# Designing a minibinder for a Proteus CerR family protein

The target is a CerR family C-terminal domain-containing protein from Proteus.

Target sequence: MILREQLEPTENYELIYHNLIEPFHLRLSHLIELIDKKSDTLTTTIRAHAVIGQILGFVIARKAFLLRIDKQEMTSQLLDKIAQEISQLSVNALLTINQ

Starting binder sequence: MSRLERAKRRVRSALSLRVRNFKRGIRGGDLDTKLAEAFFFLREVVEEIEELIEEVDEEDDTEEAIEALAFVIKMLFKAIFEAPEELFDEFDDD

Predicted starting complex, target first:
């Protein structure tokens, strides 16, 4: 499916949500449920949203982060480091909660 | 090689292929074409990630789920940065 050139801004958001965001959000929530079988659906949904939010924070505030570390661009090595750190934070938080 | 390791390799290969196809697809395109290609790229990569999650769900193995979560976060992060990076060049073209 290709986005139609004539789609309205509101229609573009709903297509993005229903075709990309919602399916992935559901799958990520299910993966988190495999790790924490004790939490209810709302809790795992919030956690999935928080994981996504950590990732989007680096997209939305990209320039602020680069200024903070005095860099001009996101190099491949920096992207790998960020991905590793987000992954460790998220996994460790889930493991600690279940203890 | 385990089932999870095969799935991880499949996602990595798909990401590499989709990045190349995305860059080819936006070459010489207008903004609408670049936005459509970015959406298609993200959807394709996310679908591969979803297949990996389904395979982990079938195994119902908590340790594999932990490993998969870490991998999914890494792959999603890389996919999201590849698409926005190309679009930023168009929006900030002063």
């Amino acid at each position: 499916m290709i986005l139609r050139e004539q789609l309205e801004p509101t229609e573009n958001y709903e297509l993005i949500y229903h075709n990309l965001i919602e399916p992935f959000h559901l799958r990520l929530s299910h993966l988190i449920e495999l790790i924490d079988k004790k939490s209810d659906t709302l809790t795992t949904t919030i956690r999935a949203h928080a994981v996504i939010g950590q990732i989007l924070g680096f997209v939305i505030a990209r320039k602020a982060f680069l200024l903070r570390i005095d860099k001009q661009e996101m190099t491949s090595q920096l992207l790998d480091k960020i991905a590793q750190e987000i992954s460790q934070l998220s996994v460790n938080a889930l493991l600690t909660i279940n203890q | 090689m385990s089932r999870l390791e095969r799935a991880k390799r499949r996602v990595r290969s798909a990401l590499s292929l989709r990045v190349r196809n995305f860059k080819r697809g936006i070459r010489g395109g207008d903004l609408d074409t670049k936005l459509a290609e970015a959406f298609f790229f993200l959807r394709e990569v996310v679908e591969e990630i979803e297949e990996l999650i389904e395979e982990v769900d079938e195994e119902d193995d908590t340790e594999e789920a932990i490993e998969a979560l870490a991998f999914v976060i890494k792959m999603l992060f890389k996919a999201i940065f590849e698409a926005p990076e190309e679009l930023f060049d168009e929006f900030d073209d002063d």

All structures and outcomes here come from a predictive model rather than from measurement, so real binding may differ.

## Helix 2 and its neighbours

Problem: The first variant makes two edits in the binder's helix 2, Ile49Glu and Val56Phe. How does it compare with the starting design?

Solution: Computed binding goes down sharply, so the start remains the running best. Position 49 only grazes target Phe24 before and after, and position 56 stays at the fringe near target Leu34. Elsewhere, binder Asp60 loses its salt bridge to target Lys37. These small shifts do not clearly explain so large a drop.

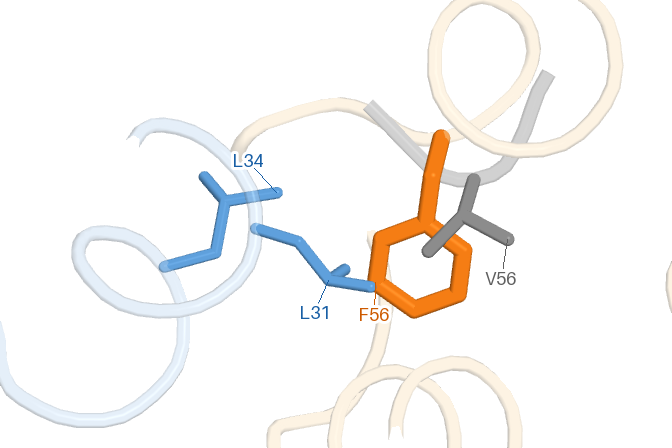
Val56Phe is shown with the old side chain in gray, the new one in orange, and target Leu31 and Leu34 in blue. Each close-up shows one of several predicted models, with close polar atoms joined by dashes; the discussion ignores those that don't recur across predictions.

Problem: What happens with two aromatic edits, Val46Trp in helix 2 and Ile73Phe in helix 3?

Solution: The variant is predicted to bind far more weakly, and it cannot be placed reliably on the target. Originally, Val46 rests against target Leu20 and Phe24, while Ile73 fits among target Val51, Ile55, Ile86 and Ser87. One or both rings may be too bulky.

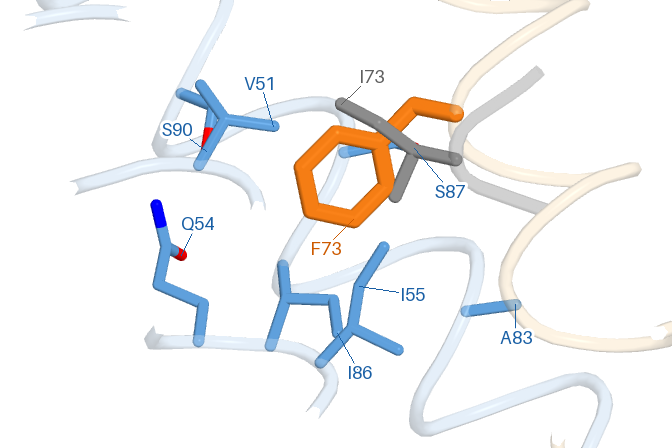
Ile73Phe is shown among target Val51, Ile55, Ile86 and Ser87.

Problem: How does helix 2 respond to Phe39His together with Glu54Thr?

Solution: Computed binding falls steeply. Phe39 lies against target Ile16 and Leu20, whereas histidine only brushes target Asn19. Threonine gives up Glu54's salt bridge to target Arg27, although binder Glu50 forms one instead. The lost hydrophobic packing is a plausible cause, but either edit could contribute.

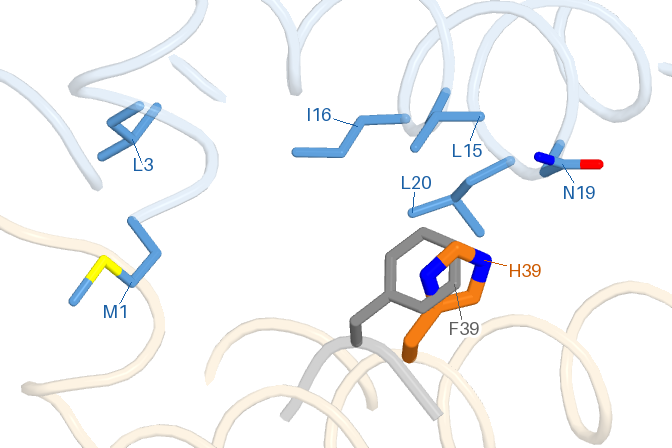
Phe39His appears with target Ile16, Asn19 and Leu20.

Problem: Leu35Arg and Val46Asp replace two hydrophobic residues of helix 2 with charged ones. What follows?

Solution: Computed binding goes up, and this variant becomes the running best, carrying both edits forward. Position 35 has no lasting contact in either form. Asp46 trades valine's contacts with target Leu20 and Phe24 for a salt bridge to target Arg27, which binder Glu50 now also pairs with. Surrounding this positive side chain with acids probably helps, though the aspartate is not tested alone.

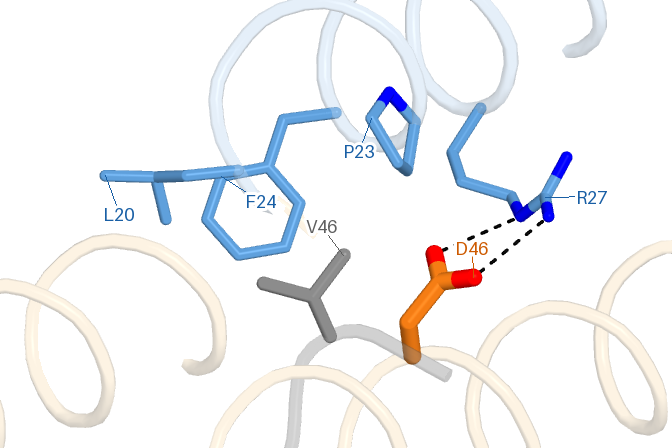
Val46Asp is drawn with target Leu20, Pro23, Phe24 and Arg27.

## Along helix 3

Problem: What comes of combining Arg35Lys in helix 2 with Lys74Met in helix 3?

Solution: Predicted binding is about the same, so neither edit is kept. Position 35 still has no stable partner. Methionine preserves Lys74's packing against target Ala83 and Gln84, but loses the hydrogen bond to Gln84 and the contact with target Ser87. That bond seems dispensable, or new contacts elsewhere make up for it.

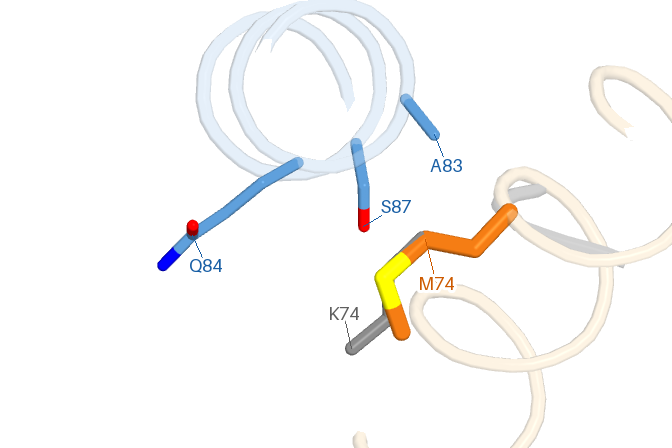
Lys74Met is shown beside target Ala83, Gln84 and Ser87.

Problem: How does the running best fare with Leu69Lys in helix 3 and Asp93Glu in the terminal loop?

Solution: It is predicted to bind much more weakly, with no dependable model of the complex. Leu69 nestles among target Leu31, Ile35 and Val91, while Asp93 hardly reaches target Met1. Burying a charge without a partner is costly, which makes the lysine the likelier cause.

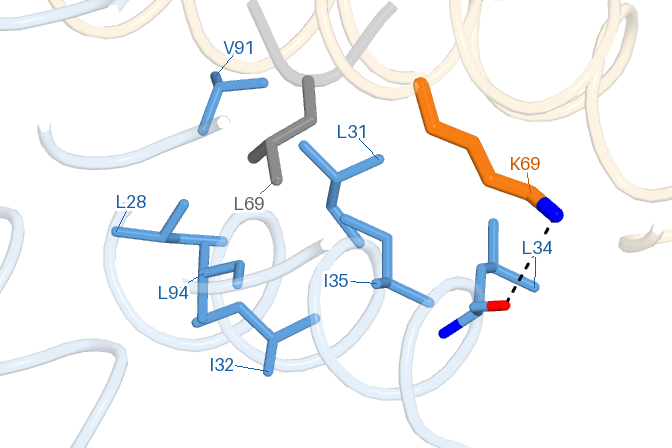
Leu69Lys is shown among target Leu31, Ile35 and Val91.

Problem: What does Leu69Met do on its own?

Solution: Computed binding holds steady, and leucine stays. Methionine keeps the same three partners and also reaches target Ile32, Ser90 and Leu94. The pocket appears to accept another flexible hydrophobic side chain, but touching more residues brings no predicted gain.

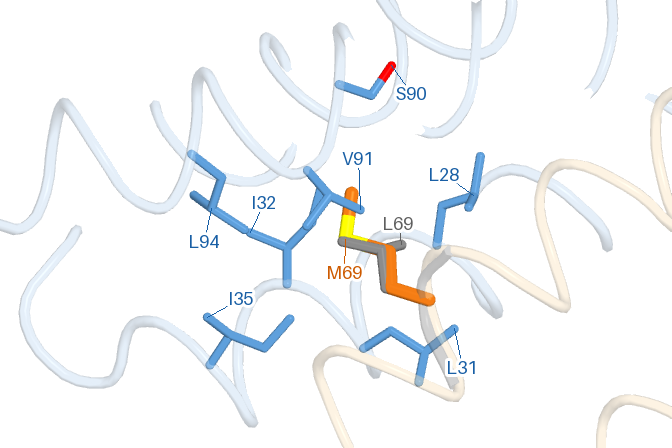
Leu69Met appears with target Leu31, Ile32, Ile35, Ser90, Val91 and Leu94.

Problem: Farther along helix 3, what is the effect of Lys78Gln with Phe81Leu?

Solution: There is little change in computed binding, and neither edit is adopted. Glutamine replaces the salt bridge to target Asp80 with a hydrogen bond. Leucine retains target Val59 and Leu79 but no longer reaches Phe58, Arg62 or Met74. Each may preserve enough of the old chemistry, and new contacts from helix 2 may compensate.

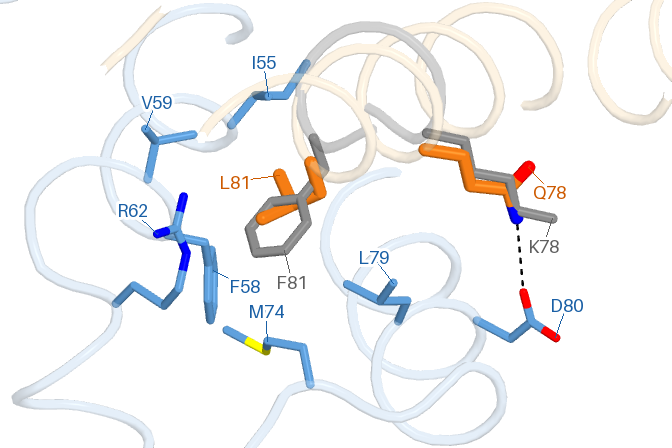
Phe81Leu and Lys78Gln are drawn with target Phe58, Val59, Arg62, Met74, Leu79 and Asp80.

Problem: Phe91Tyr adds a hydroxyl near the end of helix 3. How does the prediction respond?

Solution: Modelled binding stays level, so phenylalanine remains. Neither ring makes a persistent contact with the target, which probably leaves the hydroxyl with little to contribute.

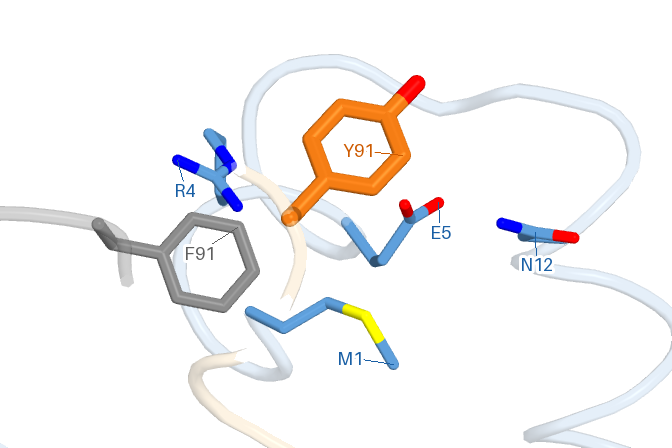
Phe91Tyr is shown with target Met1, Arg4, Glu5 and Asn12, with the old binder overlaid on the new pose.

## The middle of helix 3

Problem: What results from the binder edits Leu31Arg in helix 2 and Ile73Gln in helix 3?

Solution: The variant is predicted to bind about as tightly as the running best and is set aside. Binder position 31 makes no regular contact either way. Ile73 touches target Val51, Ile86 and Ser87. Glutamine packs against target Val51, Ile55 and Ile86, and hydrogen bonds to Gln54, Ser90 and the backbone of Val51. These bonds may repay the cost of burying a polar group.

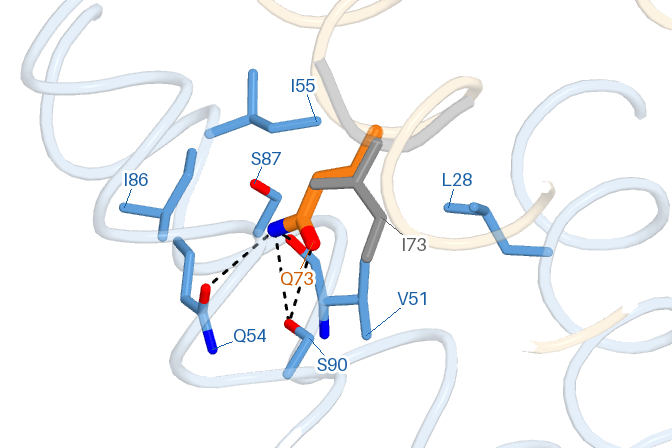
Ile73Gln is shown among target Val51, Gln54, Ile55, Ile86 and Ser90.

Problem: Lys74Arg exchanges one positive side chain for another. Does it matter?

Solution: Computed binding barely moves, and lysine is retained. Like methionine, arginine lies against target Ala83 and Gln84 without lysine's hydrogen bond. All three have a long nonpolar stretch, which may be what this site uses.

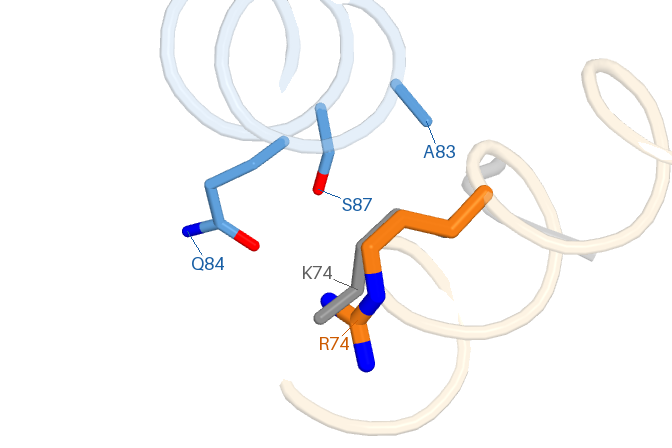
Lys74Arg appears beside target Ala83, Gln84 and Ser87.

Problem: What does the single edit Val72Lys do in the same helix?

Solution: Predicted binding is far weaker, so valine stays. Valine contacts target Leu31, and lysine extends to target Leu28 too, bringing a charge into hydrophobic surroundings with no salt bridge. Binder Ile49 and Ile53 also lose contact with target Arg27, and binder Asp57 loses its hydrogen bond to target His30. The unpaired charge may be both costly in itself and disruptive to helix 2.

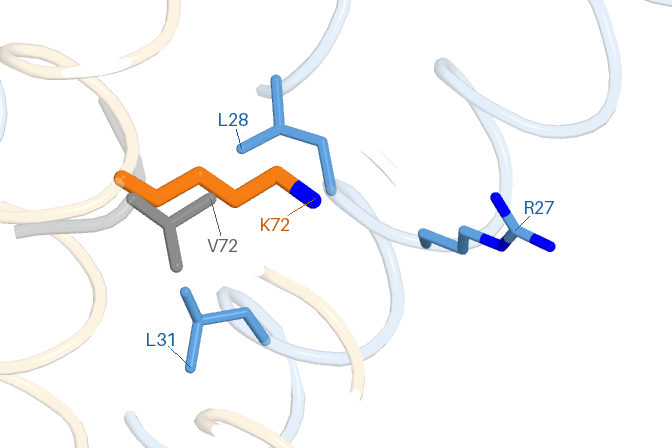
Val72Lys is drawn with target Arg27, Leu28 and Leu31.

Problem: Ile80Ala shortens a hydrophobic side chain in helix 3. What is the result?

Solution: Computed binding is essentially unchanged, and the edit is not kept. Alanine still touches target Phe24, as isoleucine does, suggesting that bulk is not essential here.

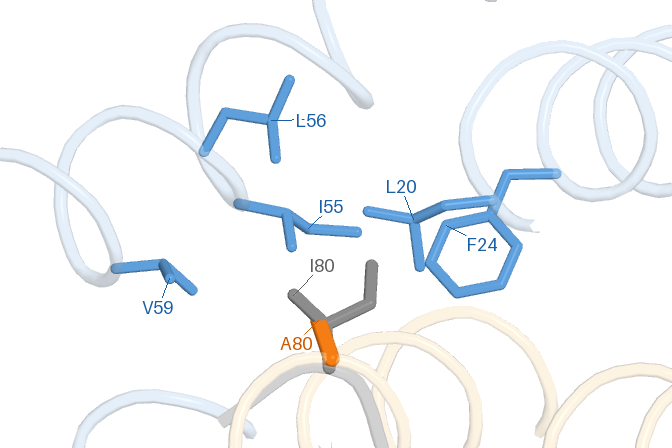
Ile80Ala is shown with target Phe24, Ile55, Leu56 and Val59.

Problem: How does a variant with Asp57Glu in helix 2 and Ile73Val in helix 3 compare?

Solution: The prediction shows similar binding, so the running best stands. Glutamate keeps the hydrogen bond to target His30 and the contact with target Leu34. Valine keeps isoleucine's partners, target Val51, Ile86 and Ser87. With glutamine also tolerated, position 73 seems to accept several side chains of modest size.

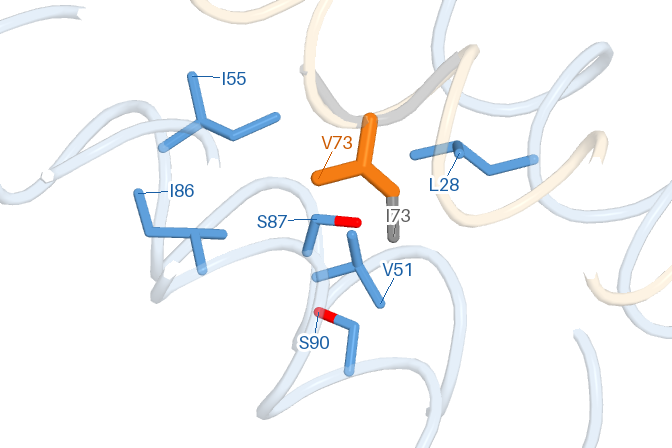
Ile73Val appears among target Val51, Ile86 and Ser87.

## Toward the ends of helix 3

Problem: What happens with Pro84Val, in the later part of helix 3?

Solution: The variant is predicted to bind more tightly and becomes the running best. Proline has no consistent target contact, whereas valine meets target Val59, a good hydrophobic match. Removing proline also restores a backbone NH, which may steady the helix. Elsewhere, binder Leu42 and Arg43 gain contacts with target Phe24 and Asn19, but these also arise in variants with no predicted gain, so the local change is the likelier explanation.

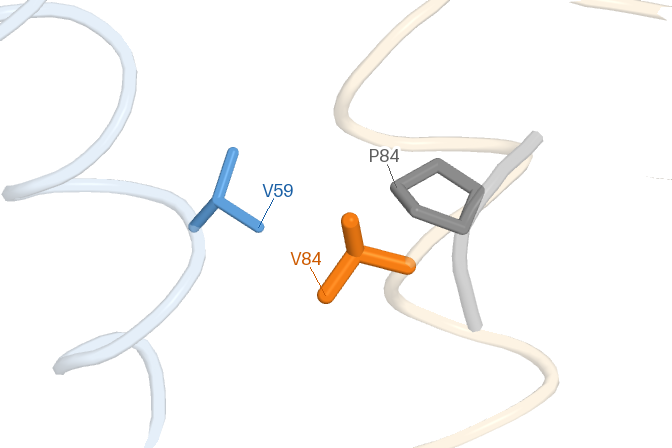
Pro84Val is shown beside target Val59.

Problem: With Val84 in place, what does Thr62Arg do at the start of helix 3?

Solution: Computed binding remains much the same, and threonine stays. Threonine only skims target Leu34 and Ile35, while arginine lies against Ile35 and hydrogen bonds to its backbone. Fixing a long, flexible side chain in place may cost about as much as the contact returns.

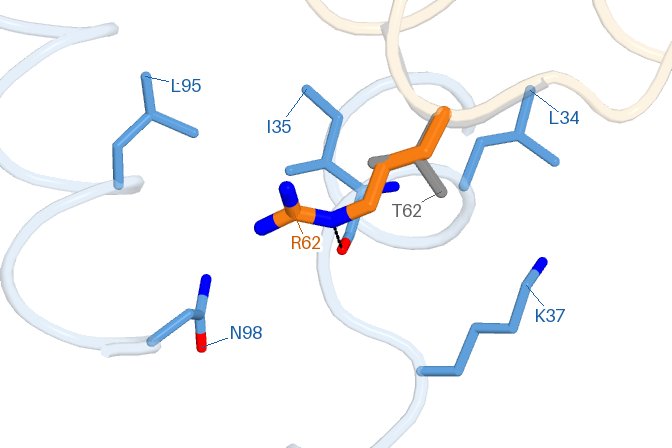
Thr62Arg is drawn with target Leu34, Ile35 and Lys37.

## The interface as a whole

The best design overall carries Leu35Arg, Val46Asp and Pro84Val. It is predicted to bind far more tightly than the start, and its interface is modelled with confidence.

Final binder sequence: MSRLERAKRRVRSALSLRVRNFKRGIRGGDLDTKRAEAFFFLREVDEEIEELIEEVDEEDDTEEAIEALAFVIKMLFKAIFEAVEELFDEFDDD

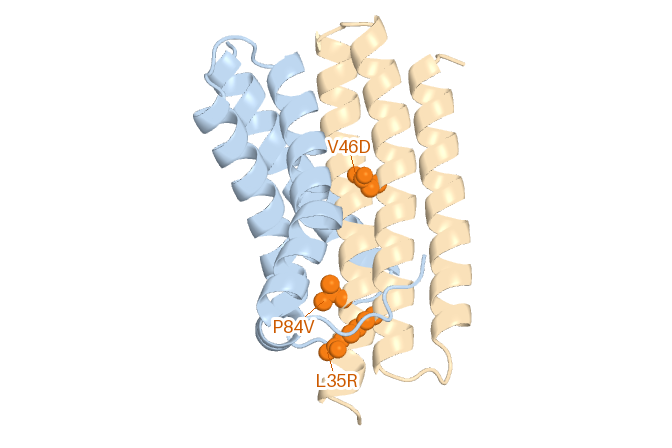
The final complex is shown with the target in pale blue, the binder in pale orange, and the side chains from Leu35Arg, Val46Asp and Pro84Val as orange spheres.

The predictions favor a binder whose helix 3 presents a largely hydrophobic face. Leucine or methionine suits position 69, against target Leu31, Ile35 and Val91, and valine suits position 72. Position 73 takes isoleucine or valine, or a glutamine that finds hydrogen bond partners. Binder Phe77, never edited, sits among target Ile55, Leu79 and Ile86. Positions 80 and 81 tolerate smaller hydrophobic residues, and valine is preferred to proline at 84, facing target Val59.

On helix 2, the favored design places acids at 46 and 50 around target Arg27 and keeps Phe39 against target Leu20. Further salt bridges link helix 3 to target Asp80, Arg62 and Lys63, although the one to Asp80 appears replaceable by a hydrogen bond.

The clearest thing to avoid is lysine in the hydrophobic face, at 72 and probably at 69. The predictions also disfavor the pairs Val46Trp with Ile73Phe, Phe39His with Glu54Thr, and Ile49Glu with Val56Phe, though each edit's share is unresolved.